Our target was the integration host factor-like helix-two turn-helix domain-containing protein from Actinomycetota: MEVPPLTPEQRLAALDKAAETRRRRAELLQQLKSGQLHLSEVLAQRDDPVIARTRASVLLRALPGIGEAKAARAMADIGIAPSRRVRGLGVHQTAALIALFG

Our starting binder was a nanobody of 118 residues: EVQLQESGGGLVQAGGSLRLSCAASGSSSSIESAGWYRQAPGKQREVVAVILDGDFEAYVDSVKGRFTISRDNAKNTVYLQMNSLKPEDTAVYYCNVSFPDRPDENEWGKGTLVTVSS

Predicted complex (target, then binder):
Amino acid sequence: MEVPPLTPEQRLAALDKAAETRRRRAELLQQLKSGQLHLSEVLAQRDDPVIARTRASVLLRALPGIGEAKAARAMADIGIAPSRRVRGLGVHQTAALIALFG
Amino acid sequence: EVQLQESGGGLVQAGGSLRLSCAASGSSSSIESAGWYRQAPGKQREVVAVILDGDFEAYVDSVKGRFTISRDNAKNTVYLQMNSLKPEDTAVYYCNVSFPDRPDENEWGKGTLVTVSS
């Protein structure tokens, strides 16, 4: 079975969407780093595809004062796999992250 | 159908203690994880404490050292021991529990009111 190639228009649209996604995620992470946005506010918006597909570890490491070791420790304590994305967090795992980091 | 019965709220003076209970019925399995949440007037419901599978506990900073979450799986009941209560702890307290055989059933009870007077 042959998969048809993307048209030039379809290829450009996919590149535009990827660039927009990267820009929106970078904005989100910068807002977390600066303290303009709290983890609880981000997790409240988990229906946003940009947030839903972001790894939990990436969000935690964006928080002020939270490095890779602290993020990994919290995730291990809560039982969140290292590759887990926001869409895969359980209700009480989400509540635990909010309790620990705000 | 899972049903939750919260109890133990009331009026207490600052510095006092209360023990909240949340009895779950309608599931054949033990509680996997649970949380206590609270909602003060005009505010959004917020997490207070959670207990996860493997008995990991987490607390918001404002209650750390004063509140203890626990559970009795034989009774399918979750508890919140609240010591050294402060007026800012005044809220309606809600429990939520998760069972491994019903991961999508997250029911909230009517809550139990805790009022802490100075």
């Amino acid at each position: 079975m042959e998969v048809p190639p993307l048209t030039p228009e379809q290829r450009l649209a996919a590149l535009d969407k990827a660039a927009e996604t990267r820009r929106r995620r970078a904005e989100l992470l910068q807002q977390l780093k600066s303290g303009q946005l709290h983890l609880s506010e981000v997790l409240a918006q988990r229906d946003d595809p940009v947030i839903a597909r972001t790894r939990a570890s990436v969000l935690l490491r964006a928080l002020p004062g939270i490095g890779e070791a602290k993020a990994a420790r919290a995730m291990a304590d809560i039982g969140i796999a290292p590759s887990r994305r926001v869409r895969g967090l359980g209700v009480h795992q989400t509540a635990a992250l909010i309790a620990l980091f705000g | 159908e899972v049903q939750l019965q919260e109890s133990g709220g009331g009026l207490v003076q600052a510095g006092g203690s209360l023990r909240l209970s949340c009895a779950a019925s309608g599931s054949s399995s033990s509680i996997e994880s649970a949380g206590w949440y609270r909602q003060a007037p005009g505010k959004q419901r917020e997490v207070v404490a959670v207990i996860l599978d493997g008995d990991f506990e987490a607390y918001v900073d404002s209650v750390k050292g004063r509140f203890t979450i626990s559970r009795d799986n034989a009774k399918n009941t979750v508890y919140l021991q609240m010591n050294s209560l402060k007026p800012e702890d005044t809220a309606v307290y809600y429990c939520n529990v998760s069972f491994p055989d019903r991961p999508d059933e997250n029911e909230w009870g009517k809550g139990t009111l805790v009022t802490v007077s100075s």

The site lay on the target's helices, around D77 and I78 and from V91 to L100. Target H92 formed hydrogen bonds with binder S33 in CDR1 and N96 and S98 in CDR3. The binder's CDR2 covered target D77, I78, A96 and L100, while its framework residues Y37, V47 and V60 together met target H92, A95, I98 and A99. Numbering is sequential along each chain and follows no antibody scheme.

Every structure and binding effect here was computed, and none was measured. Each mutant was built on the best design so far, which I'll call the incumbent.

Consider Y59W, a swap of a CDR2 tyrosine that only grazed target A99. Relative to the starting design, predicted affinity was lowered sharply. No reliable bound arrangement emerged. So faint a contact hardly explained the loss, though the larger indole may have disturbed the binder's own packing.

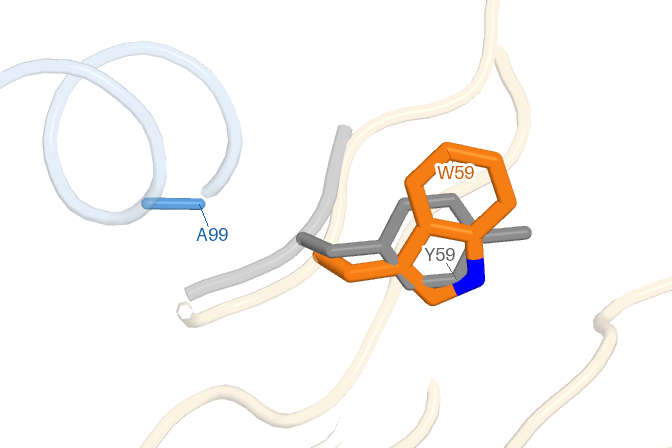
Y59W near target A99, with the old side chain gray, the new one orange and target residues blue. Only one of the repeated predictions is pictured each time, with dashes for its possible hydrogen bonds; the text follows the consensus of the predictions, so the two can differ.

The next mutant combined S33G with F56D. Binder S33 had hydrogen-bonded to target H92, and F56, in CDR2, had rested against target D77 and I78. Following these swaps, the modelled complex was far less stable, and its geometry was uncertain. Either could have been responsible: glycine removed a hydroxyl, and aspartate put a negative charge where a ring had met an acidic and hydrophobic patch.

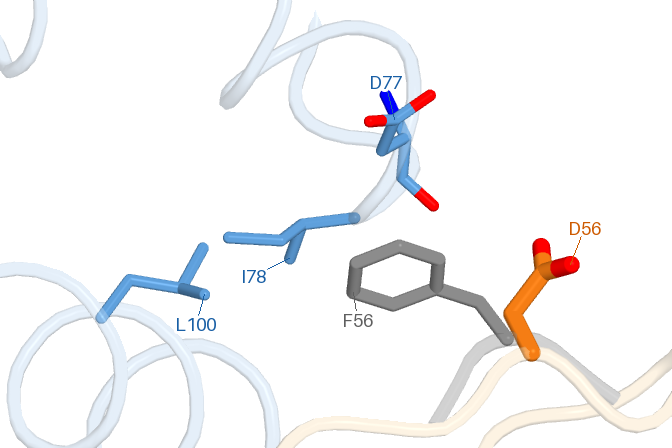
F56D laid onto the earlier design's pose, with target D77, I78 and L100.

Then came E32Y with L52M. In CDR1, E32 had no lasting target contact, while L52 in CDR2 touched target I78 and H92. The pair rendered the binder more potent in predicted binding, and this mutant became the incumbent. Y32 also stayed off the target, but M52 kept both contacts and reached target Q93, while binder S98 lost its hydrogen bond to target H92. The longer, flexible methionine may have fitted better, although the two swaps were not separated.

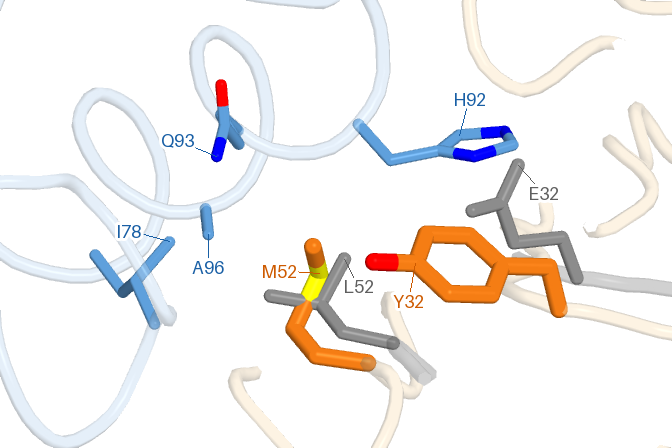
L52M and E32Y, with target I78, H92, Q93 and A96.

F56L and Y59T both changed CDR2, where F56 now touched target D77, I78 and L100, and Y59 brushed target A99. In comparison to the incumbent, this mutant showed a large loss of predicted affinity. L56 no longer reached target L100, while T59 still skimmed target A99. Target A96 lost binder A58 and gained M52. Leucine perhaps covered too little of the patch, but removing the tyrosine could also have mattered.

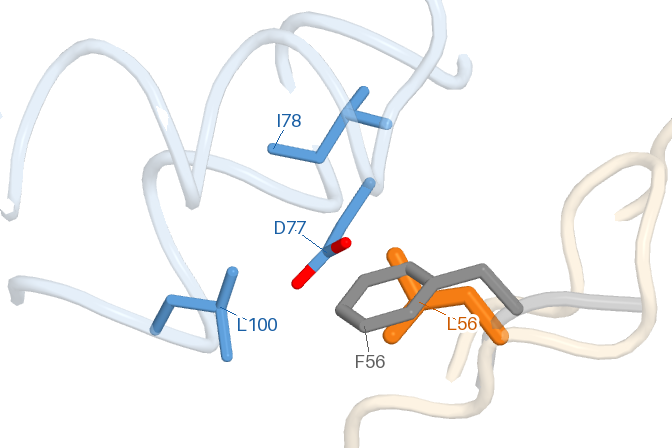
F56L beside target D77, I78 and L100.

Now consider S33V with F56I, replacing the serine bonded to target H92 and the ring over target D77, I78 and L100. Computed affinity fell far below the incumbent's, and the binder could not be placed with confidence. Valine offered no side-chain hydrogen bond and isoleucine no flat aromatic face, so either absence might have accounted for it.

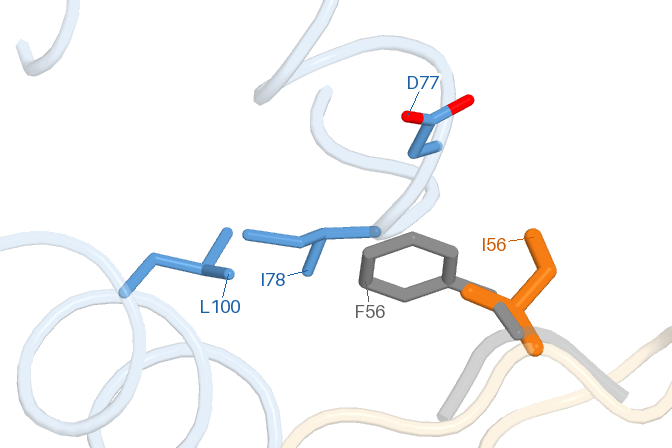
F56I superimposed on the earlier design's pose, with target D77, I78 and L100.

S28I changed a CDR1 serine with no regular target partner, and its companion M52L replaced the methionine touching target I78, H92 and Q93. Following these swaps, the complex was predicted to be less stable. I28 found no partner either, and L52 lost target Q93. This supported the idea that methionine's reach was useful, though a cost from I28 could not be excluded.

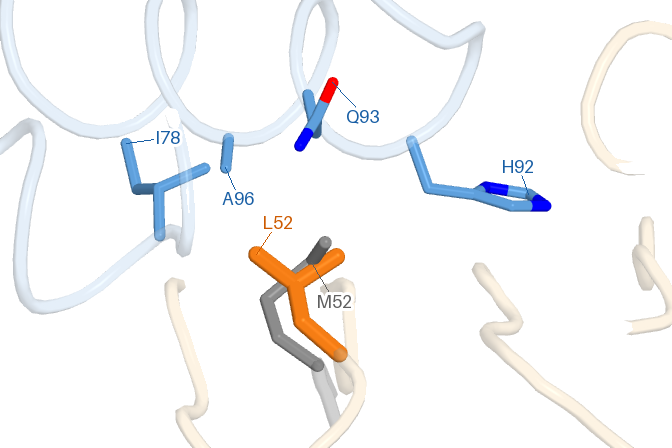
M52L with target I78, H92, Q93 and A96.

In CDR3, N106W replaced an asparagine lying against target V91. The swap rendered the binder neither clearly more nor less potent in predicted binding, so the incumbent stayed. Tryptophan still touched V91, and target H92 gained a backbone hydrogen bond with binder G35 and a contact with V50. Apparently, extra bulk and extra contacts did not guarantee a benefit.

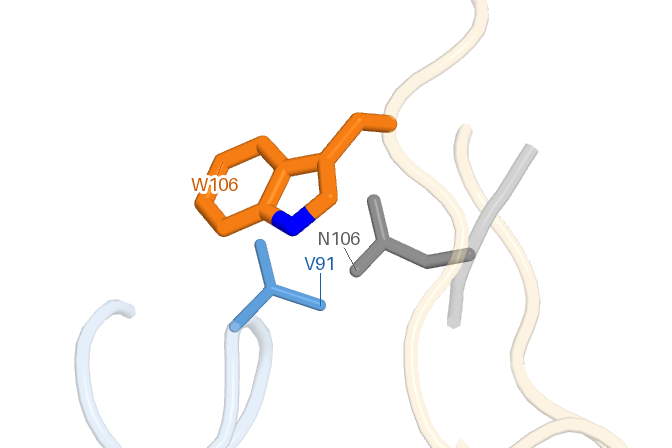
N106W beside target V91, with the old binder laid onto the new pose.

A58P and V97P introduced two prolines. Binder A58 in CDR2 had sat against target A96 and L100, while V97 in CDR3 had only grazed target H92. Compared with the incumbent, the mutant showed a steep loss of modelled affinity. The binder moved, bringing P58 against target A14, L15 and A18 and P97 near target R22, and taking N106 off target V91. Proline restricts the backbone and lacks an amide hydrogen, so either swap may have distorted the strands supporting the binding face.

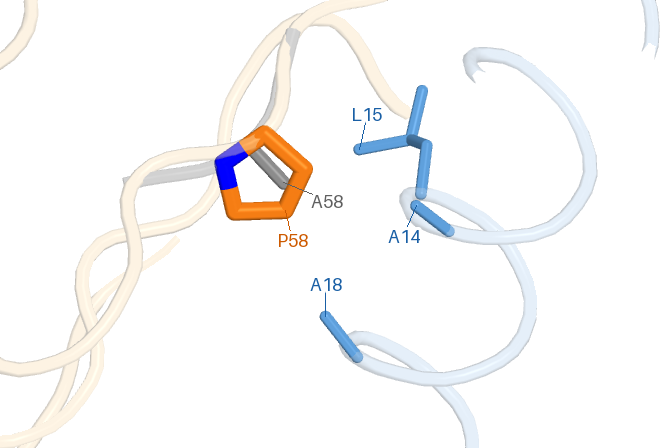
A58P with target A14, L15 and A18, the old binder superimposed on the new pose.

Take S33P with V50L. The serine had hydrogen-bonded to target H92, and V50 in CDR2 had touched target A96. Relative to the incumbent, predicted affinity was lowered. P33 touched H92 without the bond, while L50 spread across target H92, A95 and A96. Binder S98 regained its bond to the histidine, and V47 lost target I98. The new contacts may have failed to repay the missing hydroxyl, or leucine may have crowded the helix.

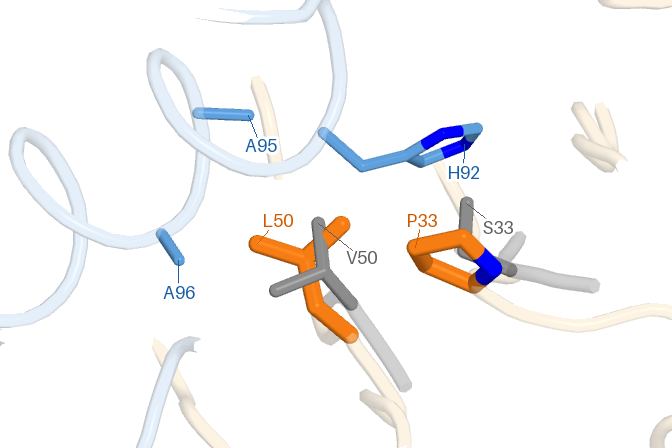
V50L and S33P, with target H92, A95 and A96.

G54S added a small polar side chain at a CDR2 position with no persistent target contact. Following this swap, the modelled complex was more stable, and S54 joined Y32 and M52 in the incumbent. The serine only just reached target D77. That contact explained little, though serine might also have steadied the loop by limiting the freedom glycine allowed.

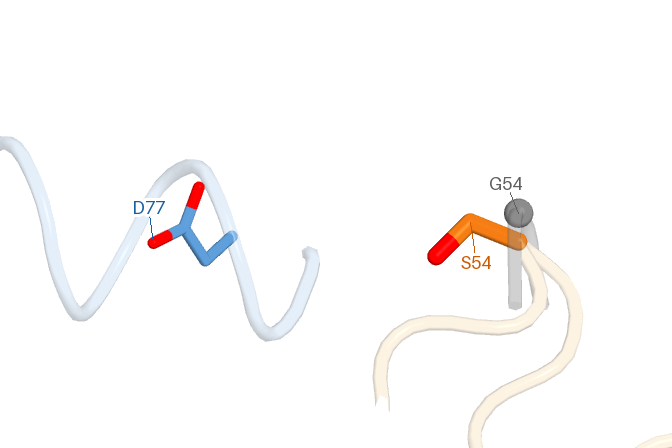
G54S near target D77.

Next were G35F and N106L. Binder G35 in CDR1 had scarcely met target H92, and N106 had touched target V91. Together the swaps rendered the binder less potent in predicted binding. F35 contacted target V91, H92 and A95, and L106 kept V91. Binder A34 gained a backbone hydrogen bond to the histidine, but N96 lost its own, while Y37 lost target A95 and A58 lost target A96. The ring plausibly made room for itself at its neighbours' expense.

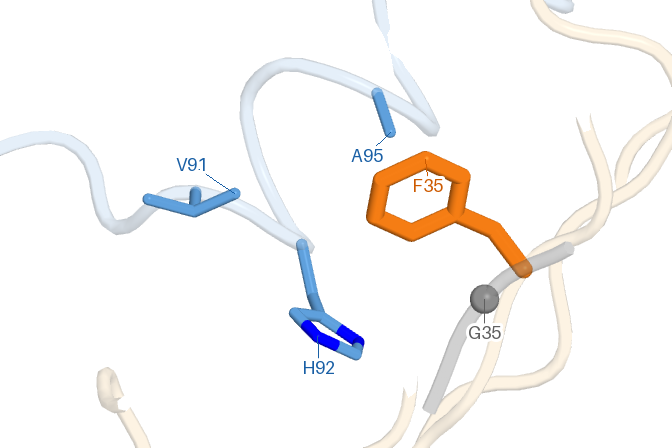
G35F with target V91, H92 and A95.

S54D and Y59F altered two CDR2 residues in glancing contact with target D77 and A99, respectively. In comparison to the incumbent, this mutant showed a large loss of expected affinity and had no dependable bound structure. Aspartate may have been repelled by target D77, or the tyrosine's hydroxyl may have mattered within the binder.

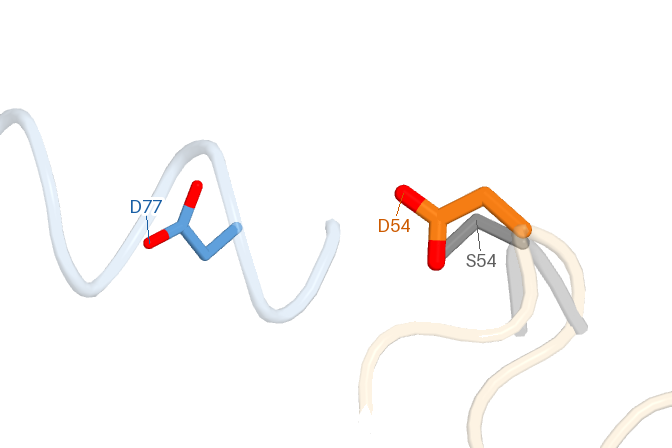
S54D near target D77.

Consider S33R on its own, again at the serine that hydrogen-bonded to target H92. Relative to the incumbent, predicted affinity was greatly lowered, and no convincing placement remained. Here position 33 alone was responsible. Arginine was probably too long for the space, and like the glycine, valine and proline before it, it could not reproduce serine's short hydroxyl contact.

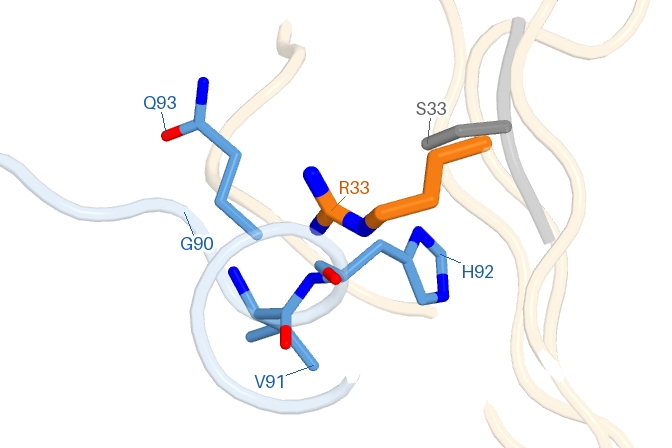
S33R laid onto the earlier design's pose, with target G90, V91, H92 and Q93.

V50T came with S54F. Binder V50 had been resting on target A95 and A96, and S54 had lightly touched target D77. Following these swaps, the computed complex was much less stable. T50 kept both alanines, but F54 made no sustained contact. Binder N96 lost a hydrogen bond to target H92 as S98 gained one, and N106 left target V91. A hydroxyl facing methyl groups could have been costly, as could a bulky ring in the loop.

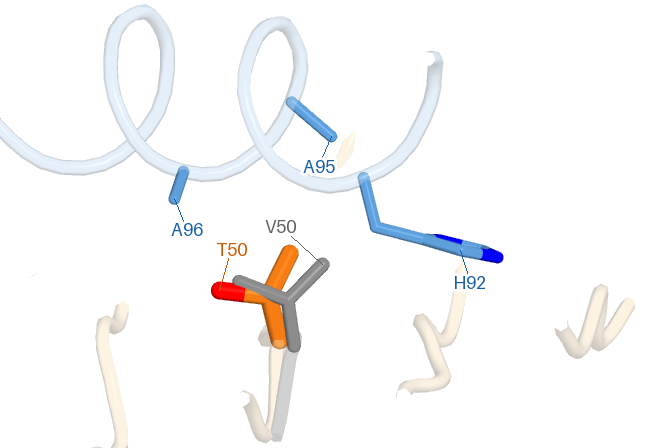
V50T with target H92, A95 and A96.

N96F and V97H changed neighbours in CDR3. N96 had held target H92 through hydrogen bonds, including one involving backbone, while V97 had hardly touched it. The swaps rendered the binder far less potent in predicted binding. F96 merely lay against the histidine, H97 had no consistent contact, and binder S33 lost its bond to target H92 too. The likely cause was the collapse of this polar network.

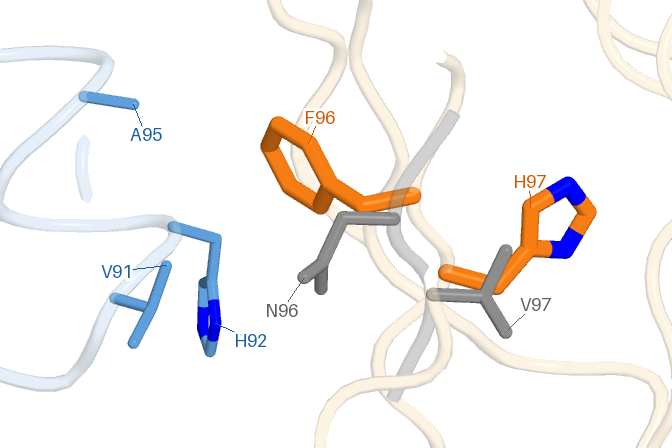
N96F and V97H, with target V91, H92 and A95.

G35Y, alone, replaced the CDR1 glycine that just brushed target H92. Compared with the incumbent, the binder carrying it showed a severe loss of predicted affinity. Its position on the target was unresolved. Together with the earlier phenylalanine mutant, this suggested that glycine left space for the target's helix that an aromatic ring would crowd.

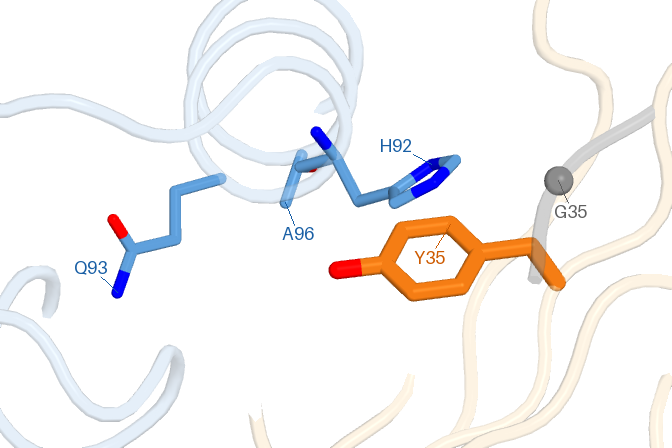
G35Y with target H92, Q93 and A96.

Now take P100E with N106D, both in CDR3. The proline had no settled target contact, and the asparagine touched target V91. Relative to the incumbent, predicted affinity was raised, and both swaps were kept. E100 remained off the target, D106 still met V91, and binder V50 gained a contact with target H92. Those modest changes left the gain largely unexplained. Added negative charge may have suited this arginine-rich target, or losing proline may have relaxed the loop.

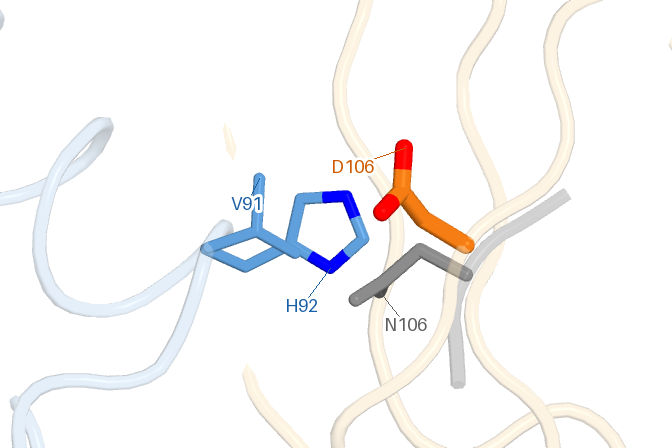
N106D with target V91 and H92.

S33F and N96D replaced both binder residues that hydrogen-bonded to target H92. Following these swaps, the complex was predicted to be far less stable. F33 touched target H92 and A95 without a hydrogen bond, and D96 kept a bond to the histidine but lost the backbone one. Binder P103 gained a backbone bond there, yet V50 and M52 lost the histidine, M52 also lost target Q93, and V50 and A58 picked up target A99. The pair seemed to have unsettled the fit along the helix.

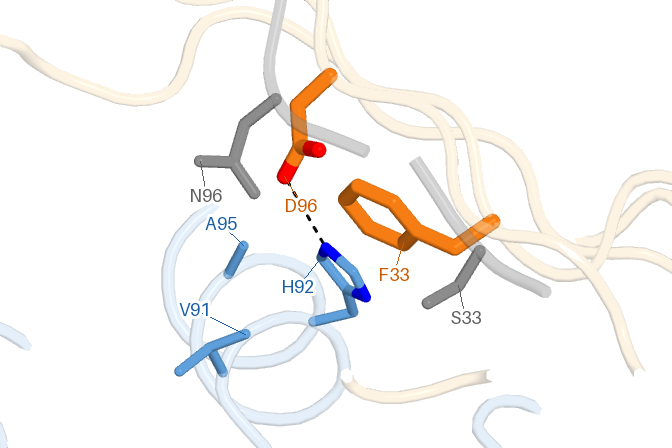
S33F and N96D, with target V91, H92 and A95.

N96V was paired with D106M, changing the asparagine bonded to target H92 and the aspartate against target V91. The swaps rendered the binder much less potent in modelled binding. V96 retained only the backbone hydrogen bond, while M106 touched target V91 and H92. Binder V50 lost target H92 and A95, and V60 lost target A99. Removing the asparagine's amide was a plausible cause, though losing the negative charge may have contributed.

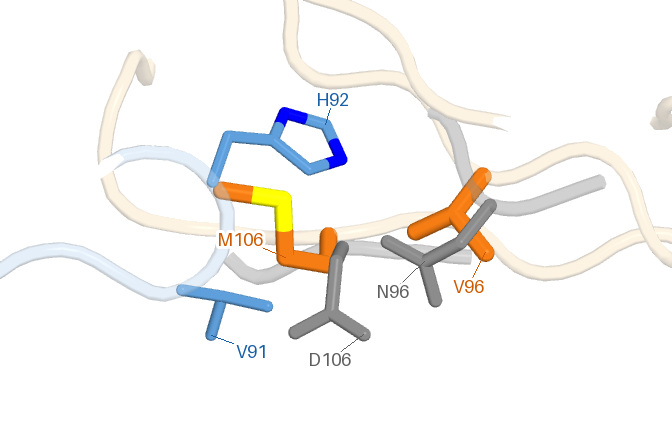
N96V and D106M, with target V91 and H92.

The best design overall therefore carried E32Y, L52M, G54S, P100E and N106D. It was predicted to bind far better than the start, with a confidently modelled interface, and its sequence was: EVQLQESGGGLVQAGGSLRLSCAASGSSSSIYSAGWYRQAPGKQREVVAVIMDSDFEAYVDSVKGRFTISRDNAKNTVYLQMNSLKPEDTAVYYCNVSFEDRPDEDEWGKGTLVTVSS

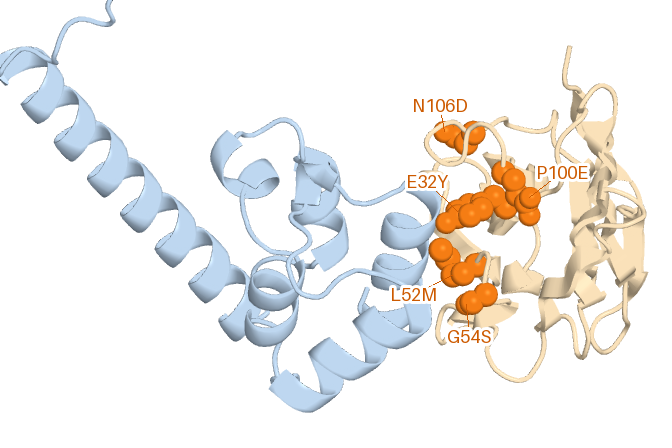
The whole final complex, with the target pale blue, the binder pale orange and the side chains that differ from the start as orange spheres.

So what did this target want? The predictions favored a binder organized around target H92, with a small hydroxyl at S33, an amide at N96 and open space at G35. Around that centre they favored hydrophobic cover: flexible M52 reaching target I78, H92 and Q93, and aromatic F56 spanning target D77, I78 and L100. Compact V50 and A58 lay against the alanine-rich helix, alongside framework Y37, V47 and V60, which were never varied.

At the binder's edges, the predictions favored serine at 54, the original tyrosine at 59, and acidic residues at 100 and 106, whose benefit was seen only as a pair. Single swaps argued against arginine at 33, tyrosine at 35 and tryptophan at 59. Paired swaps argued, less directly, against prolines at 58 and 97, aspartate or phenylalanine at 54, and replacing V50, F56 or N96. Above all, the predictions favored keeping the hydrogen bonds from binder S33 and N96 to target H92 over surrounding that histidine with larger side chains.